# Mutating a nanobody against a putative ABC transporter ATP-binding protein

The surface this nanobody covers is formed by two helices, a short stretch of strand and the loops beside them. It mixes hydrophobic side chains with charged ones and exposed backbone, and it belongs to a putative ABC transporter ATP-binding protein from Actinomycetes.

Target sequence: MSLALHGVTFRYDRHGPDVLQDVNLQVAPGRVVGLMAPSGGGKSTLLRIAALLLTPSAGEVSVCGQPVTATGYRVPAVLRRRTSLVAQSPRAATNPRFTLRHIVAEPLCSAAGQLRVDPRRHEERIAELADRVRLSADLLDRHPHQVSDGQLQRAALARALALRPALLLCDEPTAMLDAPTTAVIMRALSDEAGSGAAVLIAAHDRPLLTAVADEVLELGNH

Starting nanobody: EVQLLESGGGLVQAGDSLRLSCAASGRTSIINGMGWFRQAPGKEREFVAAINLLFGWTYYADSVKGRFTISRDNAKNTVYLQMNSLKPEDTAIYYCAARGGFNSNPDIWKLGYAYWGQGTQVTVSS

A model of the two together, with the target as the first chain:
């Protein structure tokens, strides 16, 4: 399994309510799993635990067949690079001083050991990624404030695909986007699963999820 | 419960074209993918083509790619198989099938079909 959660429970405050309670979830290579929950029902928290950015209060997390007890900087770089997260808000998840080209190039430069983001060393891969998300060359040279939310989310998706992750986690990746942009994003996610990635998509739109997912899990029915 | 009804089969000559139709009825809201399979005498049933009903993504067996086109008419809950440049080896019973959601993984769009039609005969003579 590329992702396995067993009995995952989480609370932010030791005196507060459980945000997640006894969550069990598995995503196999090449599979798409949909995740639904009420607003505030813990979808983003679950995805951050799966991305190894939060430690569960109880239960176990396995990524790419490896049980993981560490989070953040303590996770081996090899494992961190096999997992990508697409956040709901692309503006909150991107550096506003970077062009879209620099945003897409960030993981490539980091994996190559570069001290600065220099897209010129990765031109062929950046062009391939831009094509997959339908970003034109002139859009790549713009900053986040010069593009629509849909265009920026496509750049954030290209960034998430850059290292060919084994596990792709998507937090409402098409929220408030128009139908053409949604179709581009969903096709890219579907094609990643077709190439062997495990994909977990959190969304509110059940028809959208049921059209692409191998299964849909309801969170918050406990 | 989903019912599938194929039509459009028949006898044609090599090089001809033929269009199959499959009308879906019943609880069509639970299906998100439809496909065509075929079975020649003495052979196993084989995948021909599939379409994702929400997004229109299409997938084909290598043996029919470029000659066959799968399409849909959302208003009629109907899927079509346009078969061009027919060959005697295309002779088979053609079955319509339906399933839940699917994506670009070949193990998904070739398998897992829960609902099947009765089949329609296509015969291609030289």
């Amino acid at each position: 399994m590329s992702l396995a959660l067993h009995g995952v429970t989480f609370r932010y405050d030791r005196h507060g309510p459980d945000v997640l309670q006894d969550v069990n979830l598995q995503v196999a290579p090449g599979r798409v799993v949909g995740l639904m929950a009420p607003s505030g029902g813990g979808k983003s928290t679950l995805l951050r635990i799966a991305a190894l950015l939060l430690t569960p209060s109880a239960g176990e997390v396995s990524v790419c067949g490896q049980p993981v007890t560490a989070t953040g900087y303590r996770v081996p770089a090899v494992l961190r690079r096999r997992t990508s997260l697409v956040a709901q808000s692309p503006r909150a998840a991107t550096n506003p001083r970077f062009t879209l080209r620099h945003i897409v190039a960030e993981p490539l430069c980091s994996a190559a050991g570069q001290l600065r983001v220099d897209p010129r060393r990765h031109e062929e891969r950046i062009a391939e990624l831009a094509d997959r998300v339908r970003l034109s060359a002139d859009l790549l040279d713009r900053h986040p404030h010069q593009v629509s939310d849909g265009q920026l989310q496509r750049a954030a998706l290209a960034r998430a695909l850059a290292l060919r992750p084994a596990l792709l986690l998507c937090d409402e990746p098409t929220a408030m986007l128009d139908a053409p942009t949604t179709a581009v994003i969903m096709r890219a996610l579907s094609d990643e699963a077709g190439s062997g990635a495990a994909v977990l998509i959190a969304a509110h739109d059940r028809p959208l999820l049921t059209a692409v997912a191998d299964e849909v899990l309801e969170l918050g029915n406990h | 419960e989903v019912q599938l009804l194929e039509s459009g089969g028949g006898l044609v000559q090599a090089g001809d074209s033929l269009r199959l139709s499959c009308a879906a009825s019943g609880r069509t809201s639970i299906i998100n993918g439809m496909g065509w399979f075929r079975q020649a005498p003495g052979k196993e049933r084989e995948f021909v083509a599939a379409i994702n009903l929400l997004f229109g993504w299409t997938y084909y067996a290598d043996s029919v790619k470029g000659r066959f086109t799968i399409s849909r008419d959302n208003a009629k809950n109907t899927v079509y198989l346009q078969m061009n440049s027919l060959k005697p080896e295309d002779t088979a019973i053609y079955y319509c099938a339906a399933r839940g959601g699917f994506n670009s993984n070949p193990d998904i769009w070739k398998l897992g079909y829960a609902y099947w039609g009765q089949g329609t005969q296509v015969t291609v003579s030289s």

Every structure and outcome here is a computational model's view of the interface, not a laboratory finding. Residues are numbered sequentially along each chain, not by an antibody scheme. Each mutant is made from, and compared with, the current lead, meaning the best design so far.

## N52L and W57Y

In the binder's CDR2, N52 hydrogen-bonds to the backbone of target A211, while W57 rests against target M186, R187, S190 and V212. What happens with leucine and tyrosine in their places?

The mutant ranks far lower, and the model cannot place it reliably. Leucine cannot make the side-chain hydrogen bond and tyrosine covers less surface, so either could be responsible.

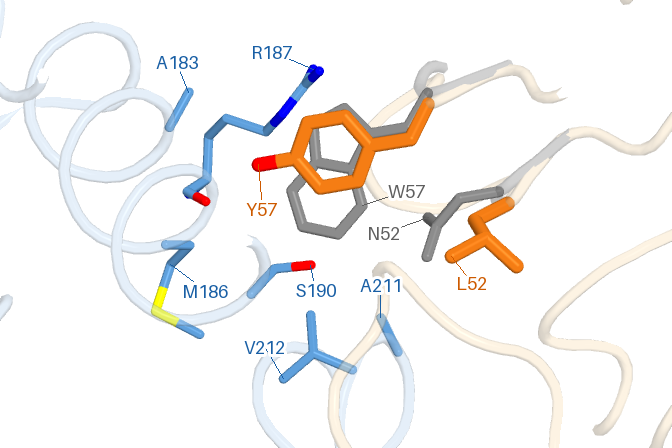
W57Y and N52L near target M186, R187 and A211, with old side chains gray, new ones orange and target residues blue. Here and below, any dashes link polar atoms that lie close in one sampled model; the text follows the consensus of the predictions, so the two can differ.

## N103D and S104H

In CDR3, N103 touches target V32 and S190 and bonds to the backbone of V212. Its neighbor S104 hydrogen-bonds to target S190 and D191. How do aspartate and histidine compare?

They are expected to hurt badly, and no dependable binding position emerges. Aspartate loses the amide's hydrogen-bond donor, and histidine may be too large for the serine's place.

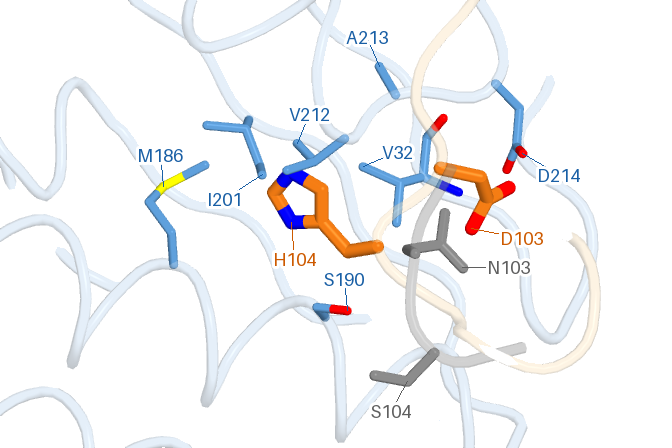
S104H and N103D beside target V32, S190 and V212.

## L54G and N105L

Binder L54 lies against target L208 and A211, and binder N105 bonds to the backbone of target G30. What follows from glycine at the first position and leucine at the second?

By the model, this mutant is much less likely to bind, and its placement is uncertain. Giving up a hydrophobic contact and a hydrogen bond together may be too costly.

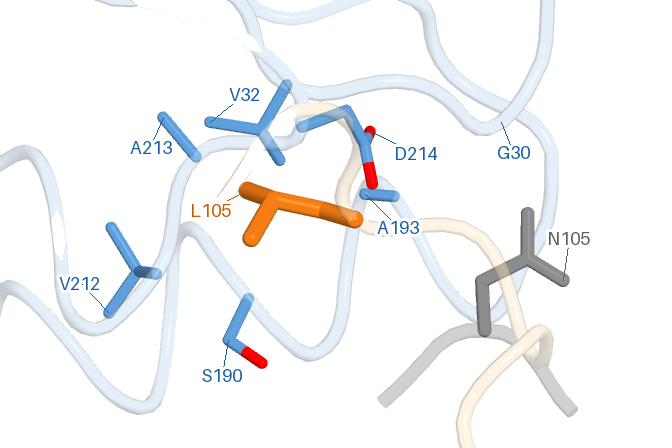
N105L with target G30, V32 and A193.

## G101L

Binder G101 makes a backbone-to-backbone hydrogen bond with target T210. Does adding a leucine side chain matter?

This one mutation drops the design far down the ranking, leaving no trustworthy contacts to inspect. Glycine takes little room and adopts backbone angles that other residues resist, and the loop may need either property.

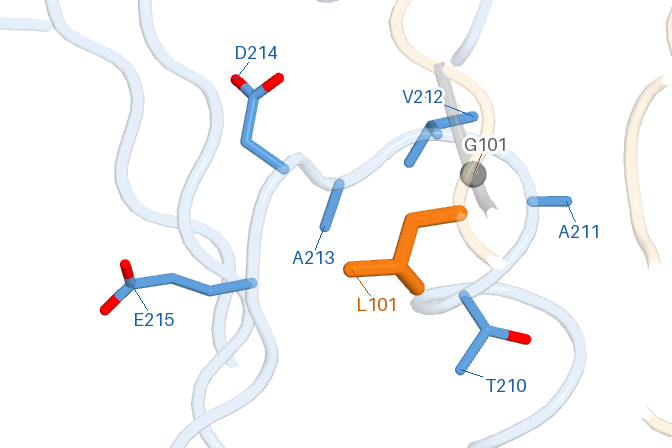
G101L alongside target residues T210 through E215.

## G101R

The same glycine, bonded to target T210, now becomes arginine. What does a long, positive side chain do here?

Predicted binding is far weaker, again without a settled position on the target. A hydrophobic and a charged replacement fare alike, which suggests a problem of space or backbone shape.

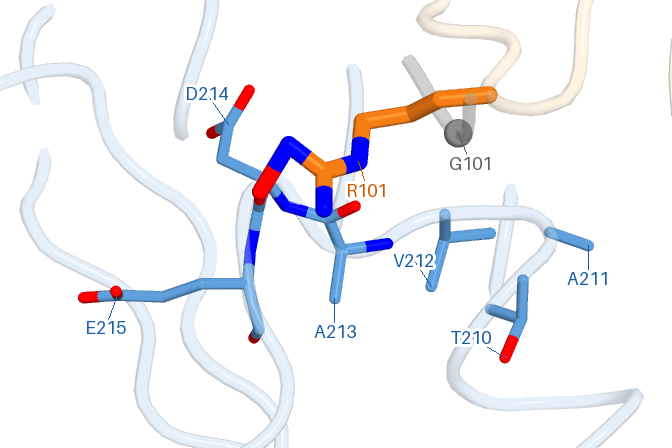
G101R near target T210, D214 and E215.

## F102Y

Binder F102 pairs its backbone with that of target A211. Tyrosine adds just a hydroxyl to the ring, so how much changes?

A great deal: the mutant ranks far lower and cannot be docked with confidence. The hydroxyl may be unwelcome where the ring sits, though the backbone contact does not explain this.

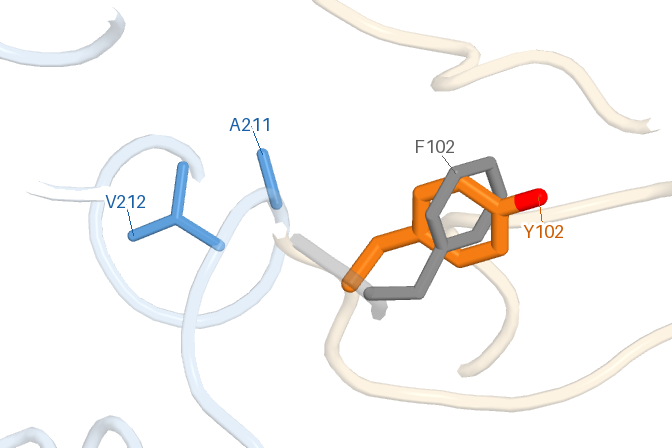
F102Y next to target A211 and V212.

## F55V and G101Q

Binder F55 nestles among target A183, M186, L208 and V212, while binder G101 bonds to target T210. Where do valine and glutamine take the design?

The model finds it far less likely to bind and offers no reliable complex. Valine probably underfills the hydrophobic patch, but the earlier G101 mutants suggest that losing glycine could be enough.

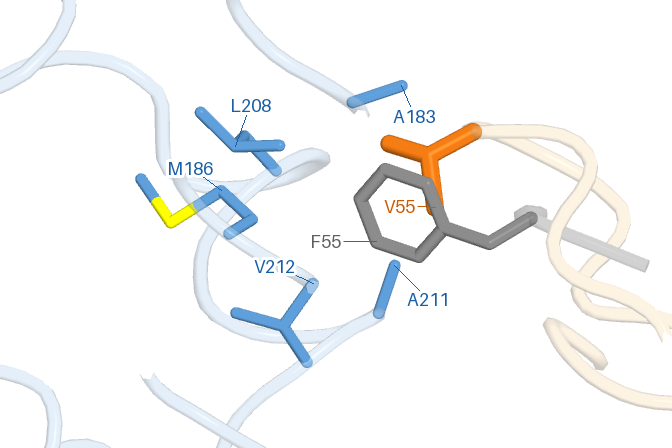
F55V among target A183, M186, L208 and V212.

## N52F and F102Y

Binder N52 and F102 both hydrogen-bond to the backbone of target A211. How does a ring at 52 combine with tyrosine at 102?

The pair is expected to hurt severely, and the binding position is unresolved. F102Y does that alone, so we learn little about phenylalanine at 52, except that it brings no rescue.

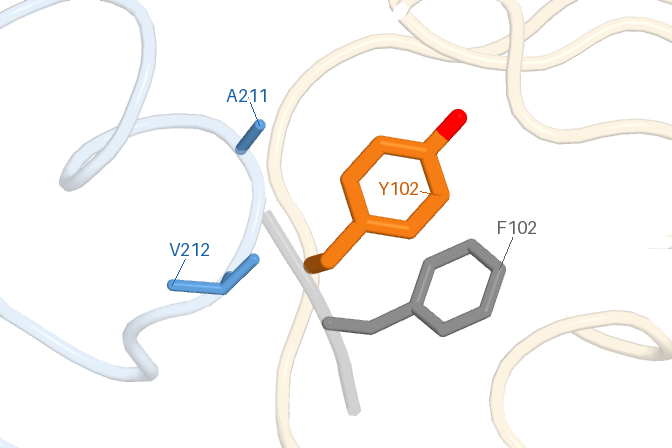
F102Y in this double mutant, with target A211 and V212.

## L54W

Binder L54 contacts target L208 and A211. What if it grows into tryptophan?

The ranking is about the same, so the starting design remains the current lead. W54 keeps both contacts and also reaches target P207. The position seems to have room for bulk without rewarding it.

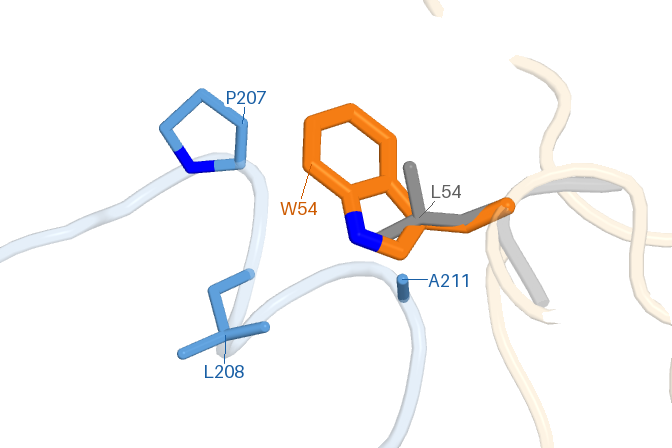
L54W against target P207, L208 and A211.

## Y113E

Y113, in the binder's CDR3, has no steady contact with the target. Does glutamate there make a difference?

The mutant is predicted to bind more tightly and becomes the current lead. E113 forms a salt bridge with target R31, which plausibly outweighs sitting near the negative target D214.

Contacts shift elsewhere too. The backbone of binder T58 bonds to target R187, and binder Y59 touches and hydrogen-bonds to target D191, while binder F55, W57 and N103 each lose some packing.

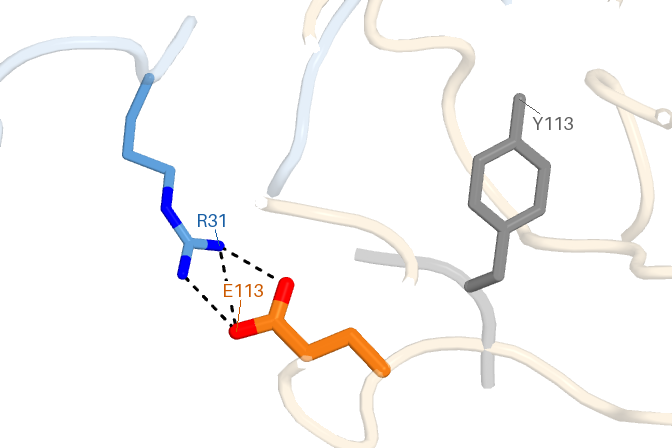
Y113E with target R31.

## N32S and F102M

In CDR1, binder N32 bonds to the backbone of target T210 and touches A211, the backbone partner of binder F102. How do serine and methionine fare?

This mutant ranks lower and is set aside. M102 retains the backbone bond, and S32 still touches target A211 but loses the bond to T210, perhaps because serine is too short. The recent contacts of binder T58 and Y59 also disappear. Neither mutation can be blamed alone.

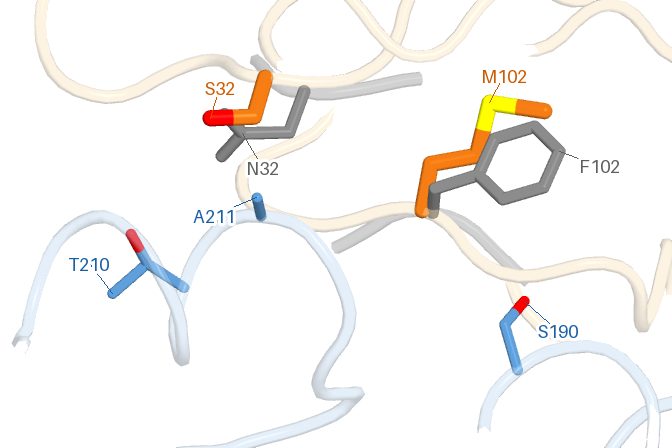
N32S and F102M near target S190, T210 and A211.

## L54K and I108R

In the current lead, L54 touches target A211 and I108 touches target R31. What comes of making both positively charged?

The mutations are expected to help, and both are carried forward. K54 lies against target P207 and A211, probably using its hydrocarbon stem. R108 hydrogen-bonds to the backbone of target P29 and contacts G30 and R31, despite sharing the latter's charge. Binder N105 also gains a bond to the backbone of target G194. The new bonds may explain the gain, although binder N103 loses one to target D214 and neither mutation is tested alone.

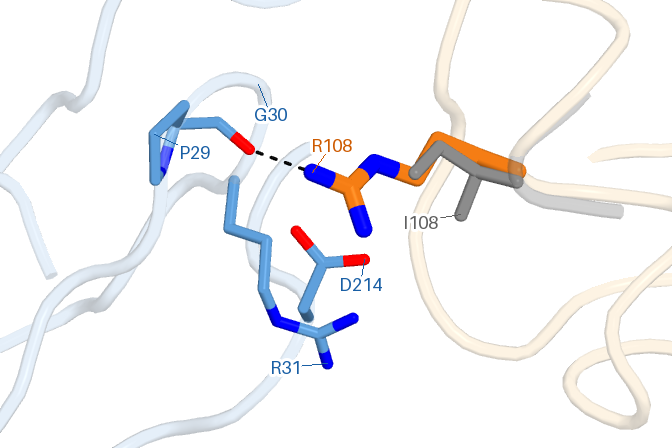
I108R beside target P29, G30, R31 and D214.

## F102M and P106F

Binder F102 bonds through its backbone to target A211, whereas binder P106 has no lasting target contact. What do methionine and phenylalanine do together?

By the model, the mutant is more likely to bind, and it takes over as the current lead. M102 keeps the backbone bond, and F106 makes no steady contact either. Binder F55 regains packing with target V212, and binder N103 with target V32 and S190, while some other contacts fade, including the bond to G194. The pair may reshape CDR3, but their own contacts do not explain the result.

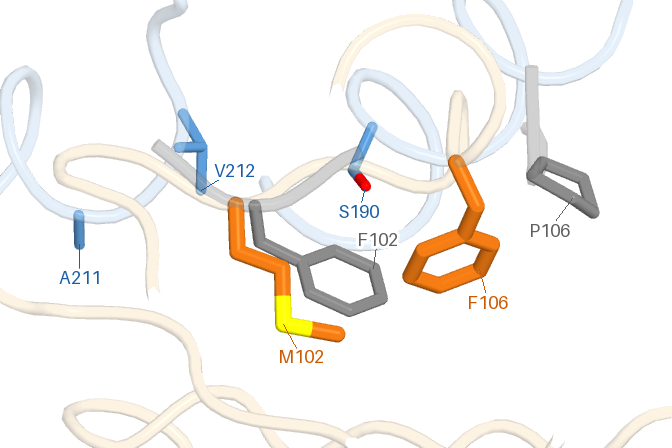
F102M and P106F with target S190, A211 and V212.

## G100Q and M102I

Binder G100 only grazes target T210, and binder M102 holds the backbone bond to target A211. What is the effect of glutamine and isoleucine?

The mutant is predicted to bind far more weakly. Yet I102 keeps its bond, and Q100 contacts target T210 and bonds to the backbone of A213. Elsewhere, binder F55 loses target V212 and binder Y59 loses its bond to target D191. Isoleucine branches close to the backbone and may strain the loop, though glutamine could also contribute.

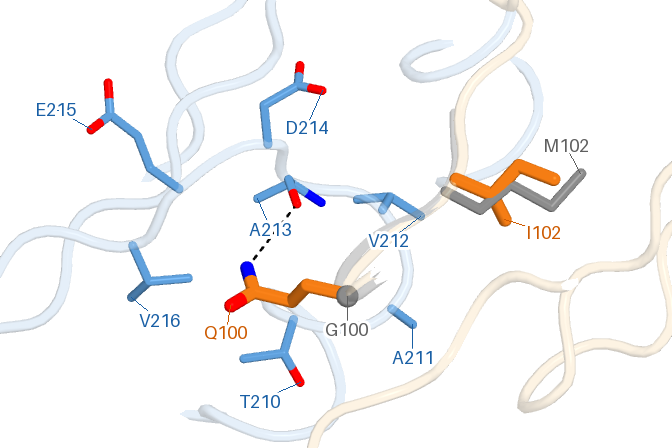
M102I and G100Q along target T210 through V216.

## G100L and R108A

Binder G100 skims target T210, while binder R108 bonds to the backbone of target P29 and leans on R31. What happens with leucine and alanine?

The prediction hardly moves, and the current lead stays. L100 brushes target T210, and A108 only just reaches target R31 and D214. Unless opposing effects cancel, position 100 can accept a side chain and the arginine's hydrogen bond is dispensable.

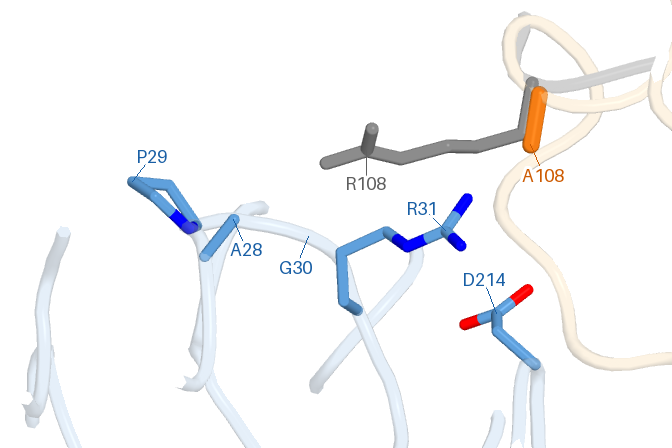
R108A near target P29, R31 and D214.

## N52P and S104I

Binder N52 bonds to the backbone of target A211, and binder S104 to target S190 and D191. How does the interface respond to proline and isoleucine?

The mutant ranks far below the current lead, with no credible bound arrangement. Neither new side chain can hydrogen-bond, which probably matters, and proline may also distort CDR2.

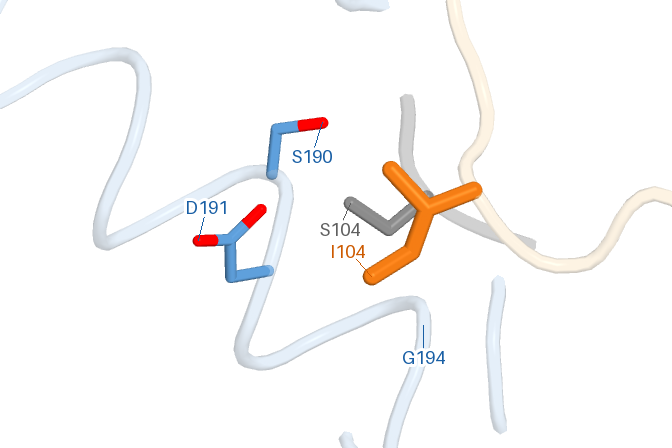
S104I beside target S190, D191 and G194.

## What this target asks of a binder

The best design carries L54K, F102M, P106F, I108R and Y113E. It ranks far above the start, and its interface is predicted with confidence.

Final sequence: EVQLLESGGGLVQAGDSLRLSCAASGRTSIINGMGWFRQAPGKEREFVAAINLKFGWTYYADSVKGRFTISRDNAKNTVYLQMNSLKPEDTAIYYCAARGGMNSNFDRWKLGEAYWGQGTQVTVSS

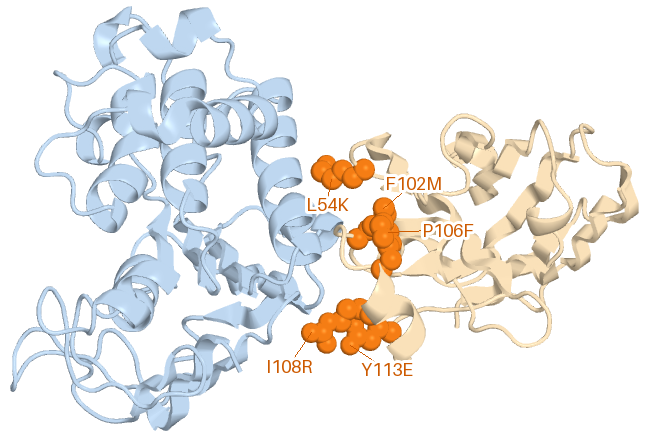
The final complex, with the target pale blue, the binder pale orange and side chains that differ from the start as orange spheres.

The predictions favor keeping large aromatics at binder 55 and 57, over the hydrophobic patch around target M186 and V212. Around them, they favor compact polar side chains: asparagines at 32, 52, 103 and 105 to bond with exposed target backbone, and serine at 104 for target S190 and D191. These positions are changed only in double mutants, so their individual importance is inferred.

Single mutations give firmer guidance. The model prefers glutamate to tyrosine at binder 113, opposite target R31, and glycine to every replacement tried at 101. At 102, phenylalanine serves, as does methionine alongside F106, whereas tyrosine is strongly disfavored and isoleucine is suspect. Positions 54 and 108 appear more forgiving, with leucine, tryptophan or lysine at the first and isoleucine, arginine or alanine at the second.

The changes to avoid, by these predictions, are adding a side chain at 101, adding a ring hydroxyl at 102, and trading the small hydrogen-bonding residues for bulky or hydrophobic ones.